# Reading a minibinder's interface with a bacterial HIT domain-containing protein

The starting design is a helical minibinder of 93 residues. It lays its third helix across strands, loops and helices of its target, a bacterial HIT domain-containing protein, while its first helix adds polar contacts alongside.

Target sequence: MSTCPFCHPQLDPSQTIVAENETCYFLMHDREQDVLVGSGVIVPKRHRATTFDLTPSEWRDTYELLHEAKSFLEKMYSPDGYTLGWNVGTASNQTVPHAHLHVIPRYADGPHAGKGLRHWLKRPE

Starting design: SNAEEKEKIVEELLEIVDEIFEALRKKVLKEYLELAEKVARANMEAAGAKTPKEYFKKNKAIQRAIYRGEPLILRALSIIQSAIHKAIKSLLQ

Backbone model:
């Protein structure tokens, strides 16, 4: 069992700590920037397996950090919108068992612009 | 034991490093942006701008360069923090 990638982001030189507050980090990984420019995650500092395990204070810190993340991303990338989401459980393809909120800026000239979560989830194939 | 005391000291050092870098991210970005604003104020009149915001709107290449510096600074700080973690943990080897 390898070390959780979100418990100690300080150990991963490819992981940038963009912002943090008392209980949460906003992280951006180099690997994600090739296709999803500006994408990152907001994670609790403590290991919580799923979103439903977050404490009320961690939820409040997630809310506050999301607004900081939005301000940072608007300044840096001028996105036209965002896809925000939690994947919880294997049916949703949660591959890292540490709660993480995806923060994915979207661009009007980007691939699949105009196609949201319901578009992809409702496809027959 | 000595090994347990060593591990405890290393953990305390790493916590201090993390606290320092949390503060550094905020302070360095604040000072970086304040310096960018001072540069804008020094050049506003020549550019026909009334505010630093208007200056950057008229000089989008400069604005873009300044904003791209923020993620570079944050990435550099994260790389340094990670290297310090590795160096301090090597004391346990």

On helix 3, the binder's Y67, P71 and L74 cover a largely hydrophobic patch formed by target V18, F72 and M76. Farther along, Q81, S82 and H85 gather around target Q10. From helix 1, D18 hydrogen-bonds to that same glutamine, and R25 pairs with target E20.

Every structure here is computed, and every verdict on binding comes from a prediction about the interface, not from a measurement. Residues belong to the binder unless marked as the target's.

## Round 1: H85->W

Q: H85, on helix 3, rests against target Q10 and L11. What does tryptophan do here?

A: It is predicted to improve binding greatly, and is carried forward. W85 keeps both contacts and adds target H8, although R25 loses a hydrogen bond to the target backbone. The larger aromatic ring probably buries more surface.

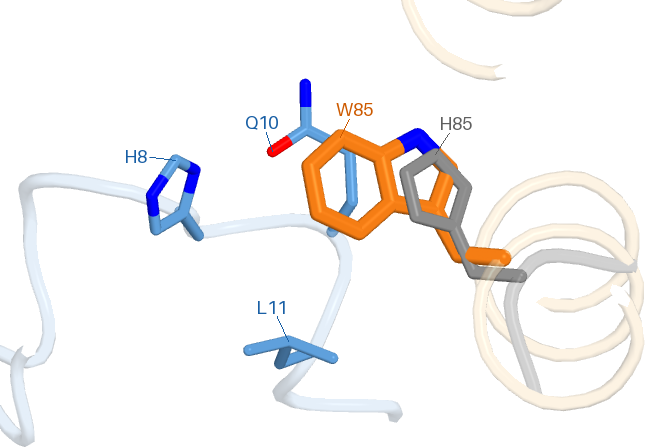
H85->W beside target H8, Q10 and L11, with the old side chain gray, the new one orange and target residues blue. Throughout, dashed lines are the polar contacts of just the one model drawn; the discussion ignores those that don't recur across predictions.

## Round 2: E22->K

Q: E22, on helix 1, lies against another acid, target E20. What follows from reversing its charge?

A: The design is more likely to bind, by the model, so K22 stays. The lysine touches target E20 and N21. Relief of repulsion between the acids plausibly outweighs its new proximity to the positive target K45.

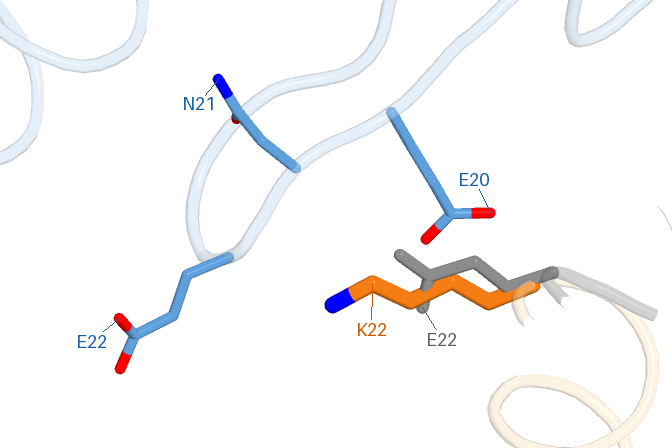
The binder's E22->K with the target's E20, N21 and E22.

## Round 3: L74->P and R75->M

Q: Midway along helix 3, L74 contacts target V18 and F72, while R75 bonds to the backbone of target P13 and pairs with target D30. How do proline and methionine fare?

A: Together they are predicted to impair binding severely, and both are dropped. The variant cannot be placed reliably on the target. Proline may disrupt the helix and methionine cannot form a salt bridge, but their effects are not separated.

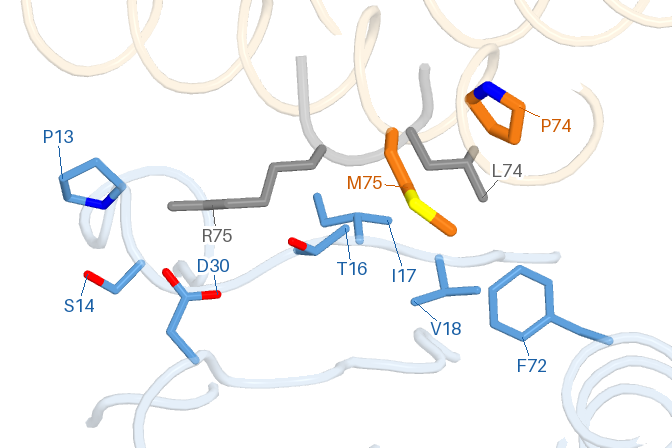
L74->P and R75->M, laid onto the earlier design's pose, near target P13, V18, D30 and F72.

## Round 4: R75->K and K89->L

Q: R75 engages target P13 and D30, and K89, near the end of helix 3, grazes target L11. What if they become lysine and leucine?

A: Predicted binding improves, and both join the best design so far. The binder's K75 keeps the salt bridge to target D30 but not the backbone bond, while L89 and W85 now reach target M1. Adding nonpolar contact while preserving the charge pair may explain the gain, though neither substitution can claim it alone.

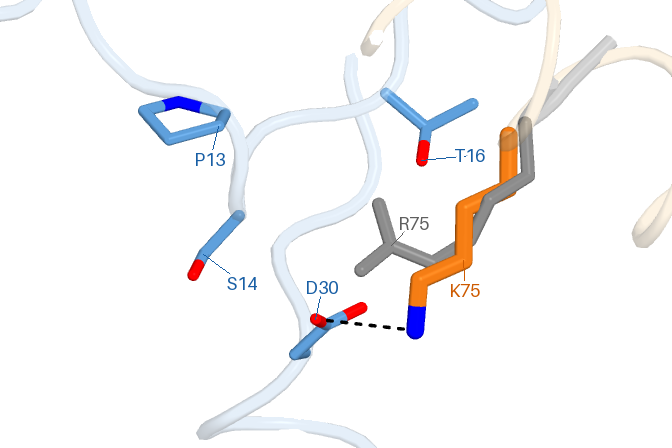
R75->K with target P13, S14, T16 and D30.

## Round 5: D18->F and E70->S

Q: D18 hydrogen-bonds to target Q10. E70, on helix 3, touches target M76 and forms a salt bridge with target K75. What do phenylalanine and serine bring?

A: By the model, this variant is far less likely to bind, and it is set aside. No dependable arrangement of the complex emerges. Giving up two polar links at once is a possible cause.

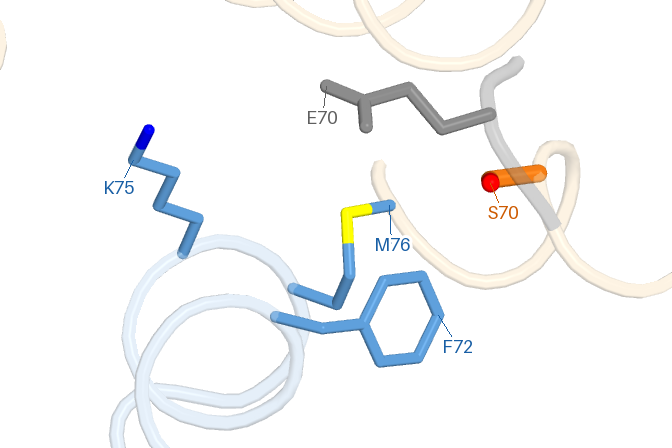
E70->S with target F72, K75 and M76.

## Round 6: L29->M

Q: L29, on helix 1, has no consistent contact with the target. Does methionine change anything?

A: It is predicted to impair binding, so leucine remains. M29 brushes target V18 and F72, and L33 settles against target K75. These contacts do not explain the decline.

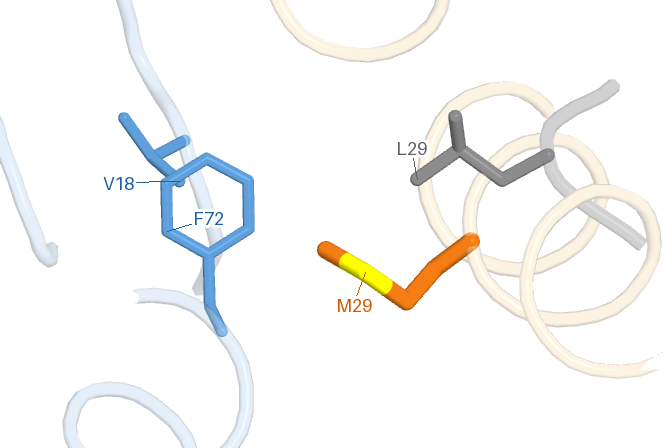
L29->M with target V18 and F72.

## Round 7: W85->Y

Q: W85 lies against target M1, H8, Q10 and L11. How does tyrosine compare?

A: Predicted binding is essentially unchanged, and tryptophan is retained. Y85 touches only target Q10 and L11, which suggests that covering those two with a large ring matters more than reaching the others.

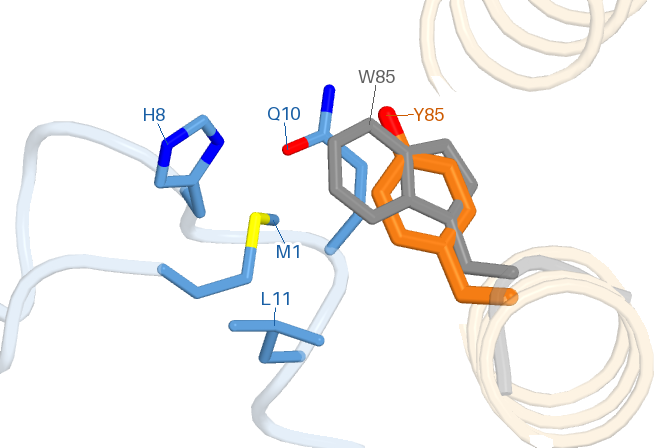
W85->Y with target M1, H8, Q10 and L11.

## Round 8: W85->D

Q: And what if the same tryptophan, spanning target M1, H8, Q10 and L11, becomes aspartate?

A: The model makes binding less likely, and W85 stays. D85 holds on to target L11 alone, and L74 loses target F72. A short, charged side chain is probably a poor cover for this surface.

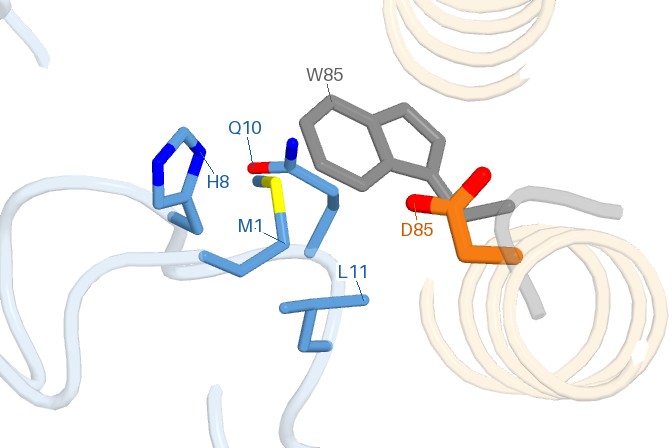
W85->D with target M1, H8, Q10 and L11.

## Round 9: R25->L and S78->N

Q: R25 leans on target I17 and pairs with target E20. The binder's S78, on helix 3, touches target T16 and bonds to the backbone of target I17. What happens with leucine and asparagine?

A: The pair is predicted to impair binding and is not kept. L25 falls out of contact, while N78 still touches target T16 but bonds to the backbone of target P13 and Q15 instead. The new bonds may not repay the lost ones, though either substitution could be responsible.

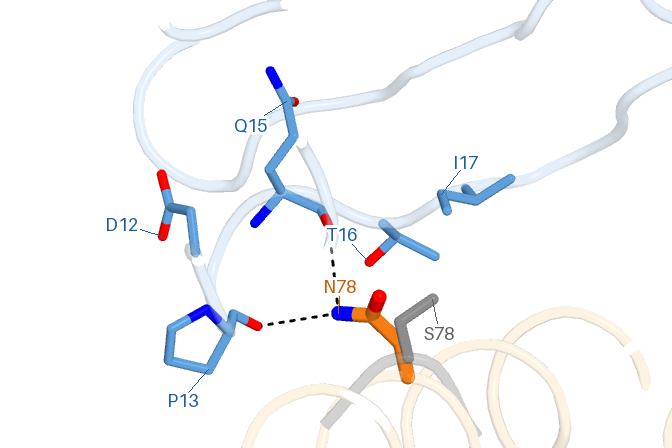
S78->N with target D12, P13, Q15, T16 and I17.

## Round 10: R25->V and L33->Q

Q: On helix 1, R25 meets target I17 and E20, and L33 skims target K75. What about valine and glutamine?

A: This design is less likely to bind, by the model, and is discarded. V25 has no lasting partner, and Q33 is as marginal as the leucine was. The missing arginine contacts seem the likelier cause, but this round does not isolate them.

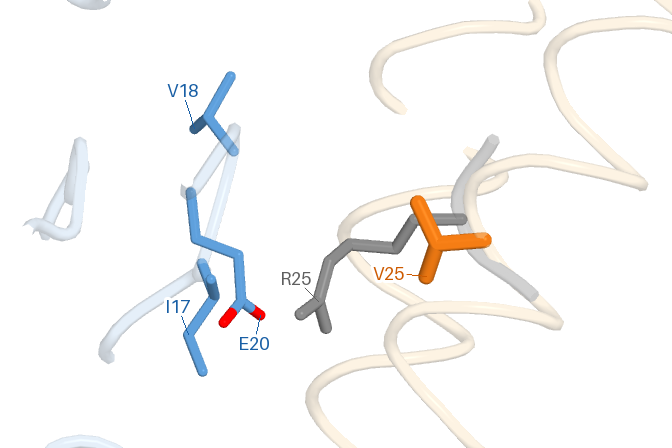
R25->V with target I17, V18 and E20.

## Round 11: Q81->F

Q: Q81, on helix 3, sits against target Q10. How does an aromatic ring do in its place?

A: Predicted binding is impaired, so Q81 remains. F81 keeps target Q10 and adds target I17, so the contacts offer no clear explanation. The site may prefer a polar or more flexible side chain.

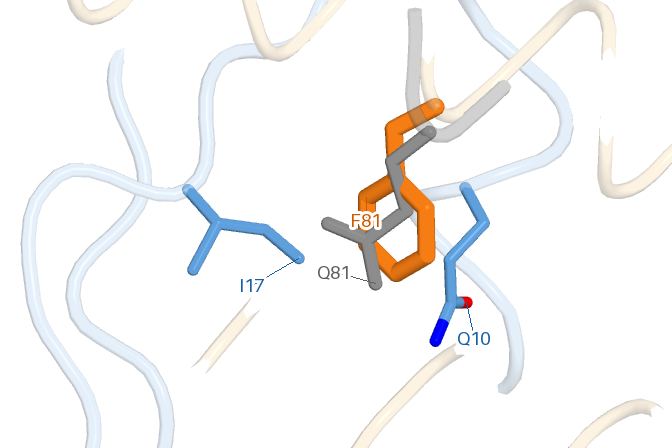
Q81->F with target Q10 and I17.

## Round 12: S82->Y

Q: Neighboring S82 hydrogen-bonds to the backbone of target Q10 and touches target P13. What comes of tyrosine?

A: The variant is about as likely to bind, by the model, and serine stays. Y82 gives up the hydrogen bond and spreads over target Q10, L11 and P13, apparently an even trade.

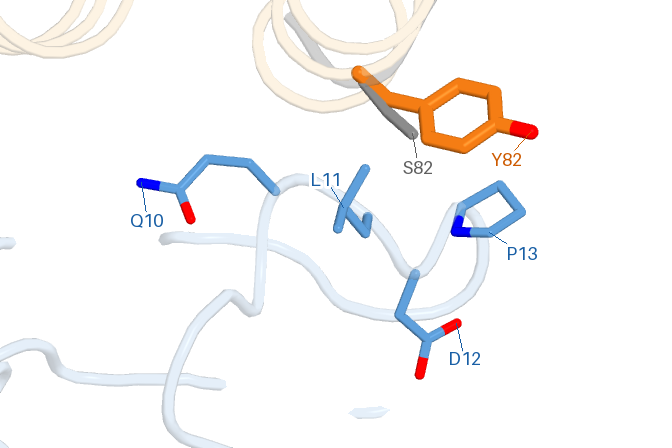
S82->Y with target Q10, L11, D12 and P13.

## Round 13: R68->F

Q: R68, on helix 3, makes only glancing contact with target M76. What is the effect of phenylalanine?

A: The prediction hardly moves, and R68 is kept. F68 finds no regular partner on the target, so this position probably contributes little to the interface.

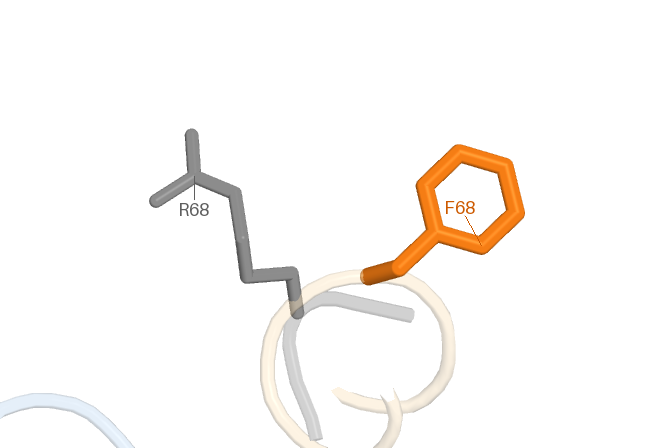
R68->F, with no target residue near enough to be drawn.

## Round 14: I79->V

Q: I79, on helix 3, just reaches target P13. Does shortening it to valine matter?

A: Binding is predicted to stay much the same, and the best design so far stands. V79 touches target P13 just as lightly, as seems reasonable for a conservative substitution at the interface's edge.

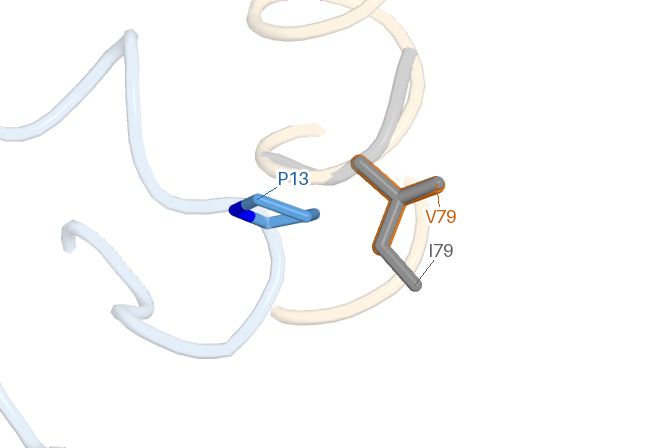
I79->V with target P13.

## Round 15: R25->L

Q: R25 contacts target I17 and forms a salt bridge with target E20. What does leucine do on its own?

A: It is predicted to impair binding, so arginine stays. L25 loses both partners, and the binder's S78 loses its bond to the backbone of target I17. Together with rounds 9 and 10, this suggests that the position needs reach and positive charge.

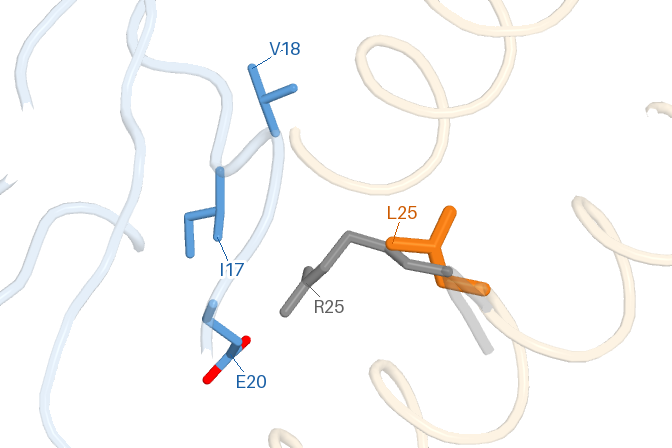
R25->L with target I17, V18 and E20.

## Round 16: L74->W and K86->Y

Q: L74 nestles against target V18 and F72, while K86, farther along helix 3, grazes target L11 and P13. How do two aromatic replacements fare?

A: Binding becomes less likely, by the model, and neither is kept. W74 contacts target V18, F72 and M76, Y86 contacts target L11, and each hydrogen-bonds to the target backbone. However, the binder shifts, and E70 loses its salt bridge to target K75. The added bulk may gain local contacts at the expense of the overall fit.

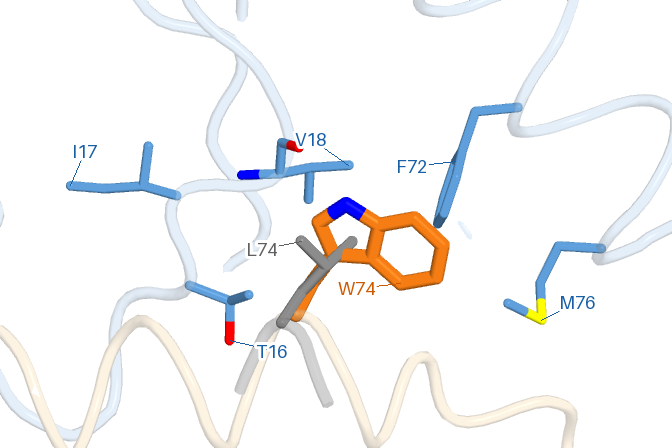
L74->W with target T16, I17, V18, F72 and M76.

## Round 17: W85->H

Q: W85 covers target M1, H8, Q10 and L11. With K22, K75 and L89 now in the binder, what does a return to histidine do?

A: It impairs predicted binding, and W85 is retained. H85 touches only target Q10, and L89 loses target M1. The smaller, more polar ring presumably covers too little of this surface.

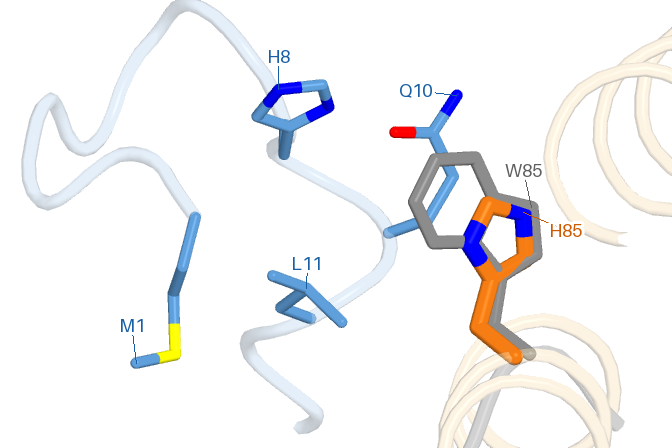
W85->H with target M1, H8, Q10 and L11.

## Round 18: L33->D and E70->A

Q: L33 lightly touches target K75, while E70 pairs with that lysine and contacts target M76. What happens with aspartate and alanine?

A: The pair is predicted to improve binding and enters the best design so far. D33 takes over the salt bridge, and A70 rests on target M76. Elsewhere, L29 gains target F72, K60 gains target S78 and Q63 gains target K75. Moving the acid to helix 1 may let this region fit more closely, though neither substitution is tested alone.

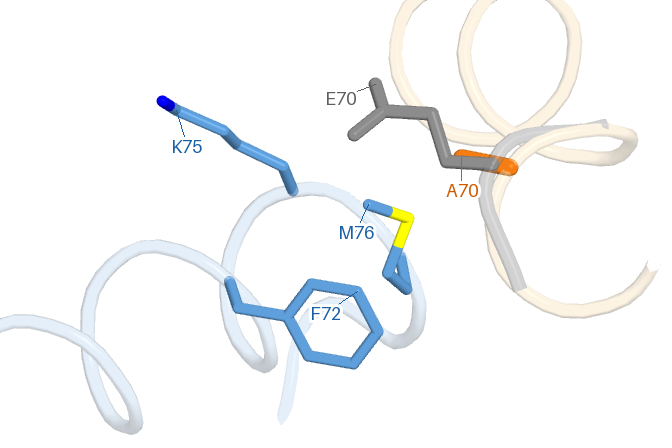
E70->A with target F72, K75 and M76.

## Round 19: K60->N and Q63->D

Q: Early in helix 3, K60 touches target S78 and Q63 touches target K75. What do asparagine and aspartate do there?

A: The design is much less likely to bind, by the model, and both are dropped. Neither new residue stays in contact, and R64 no longer lies against target M76, Y77 and S78. The shorter side chains, or the more negative charge, may loosen this end of the helix.

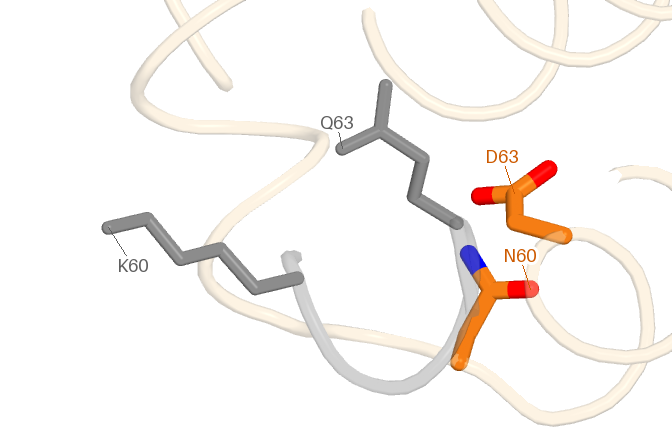
K60->N and Q63->D, with the old binder laid onto the new pose and no target residue near enough to be drawn.

## The final design

The best design overall comes from round 18 and carries E22->K, L33->D, E70->A, R75->K, H85->W and K89->L. By the model, it is far more likely to bind than the start, and its interface is predicted with confidence.

Final sequence: SNAEEKEKIVEELLEIVDEIFKALRKKVLKEYDELAEKVARANMEAAGAKTPKEYFKKNKAIQRAIYRGAPLILKALSIIQSAIWKAILSLLQ

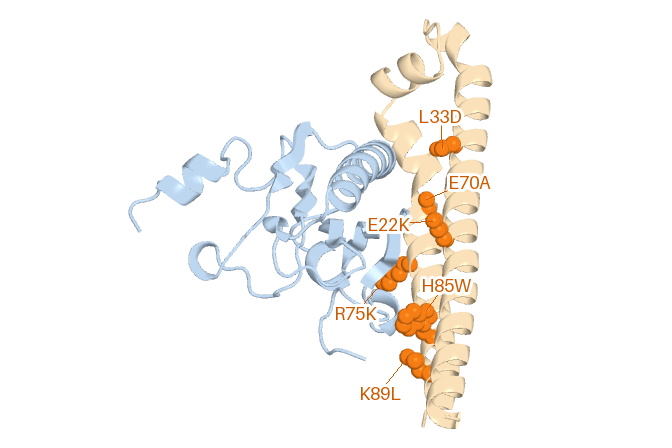
The whole final complex, with the target pale blue, the binder pale orange and side chains that differ from the start as orange spheres.

## What this target wants from a binder

The predictions favor a large aromatic residue at position 85, tryptophan or tyrosine, over target Q10 and L11. In the preferred design, L89 meets target M1, while Y67, A70, P71 and L74 cover the patch around target V18, F72 and M76.

They also favor complementary charges: R25 and K22 near target E20, a basic residue at binder position 75 facing target D30, and an acid facing target K75, best supplied here by D33 combined with A70. Polar residues complete the modelled interface, with D18 and Q81 at target Q10, the binder's S78 at the target's strand backbone, and the long K60, Q63 and R64 early in helix 3.

The predictions argue against aspartate or histidine at 85, an acid at 22, an aliphatic residue at 25, methionine at 29 and phenylalanine at 81. They also disfavor added bulk at 74 and 86 together. The largest predicted losses come from pairs whose members cannot be judged separately: L74->P with R75->M, D18->F with E70->S, and K60->N with Q63->D.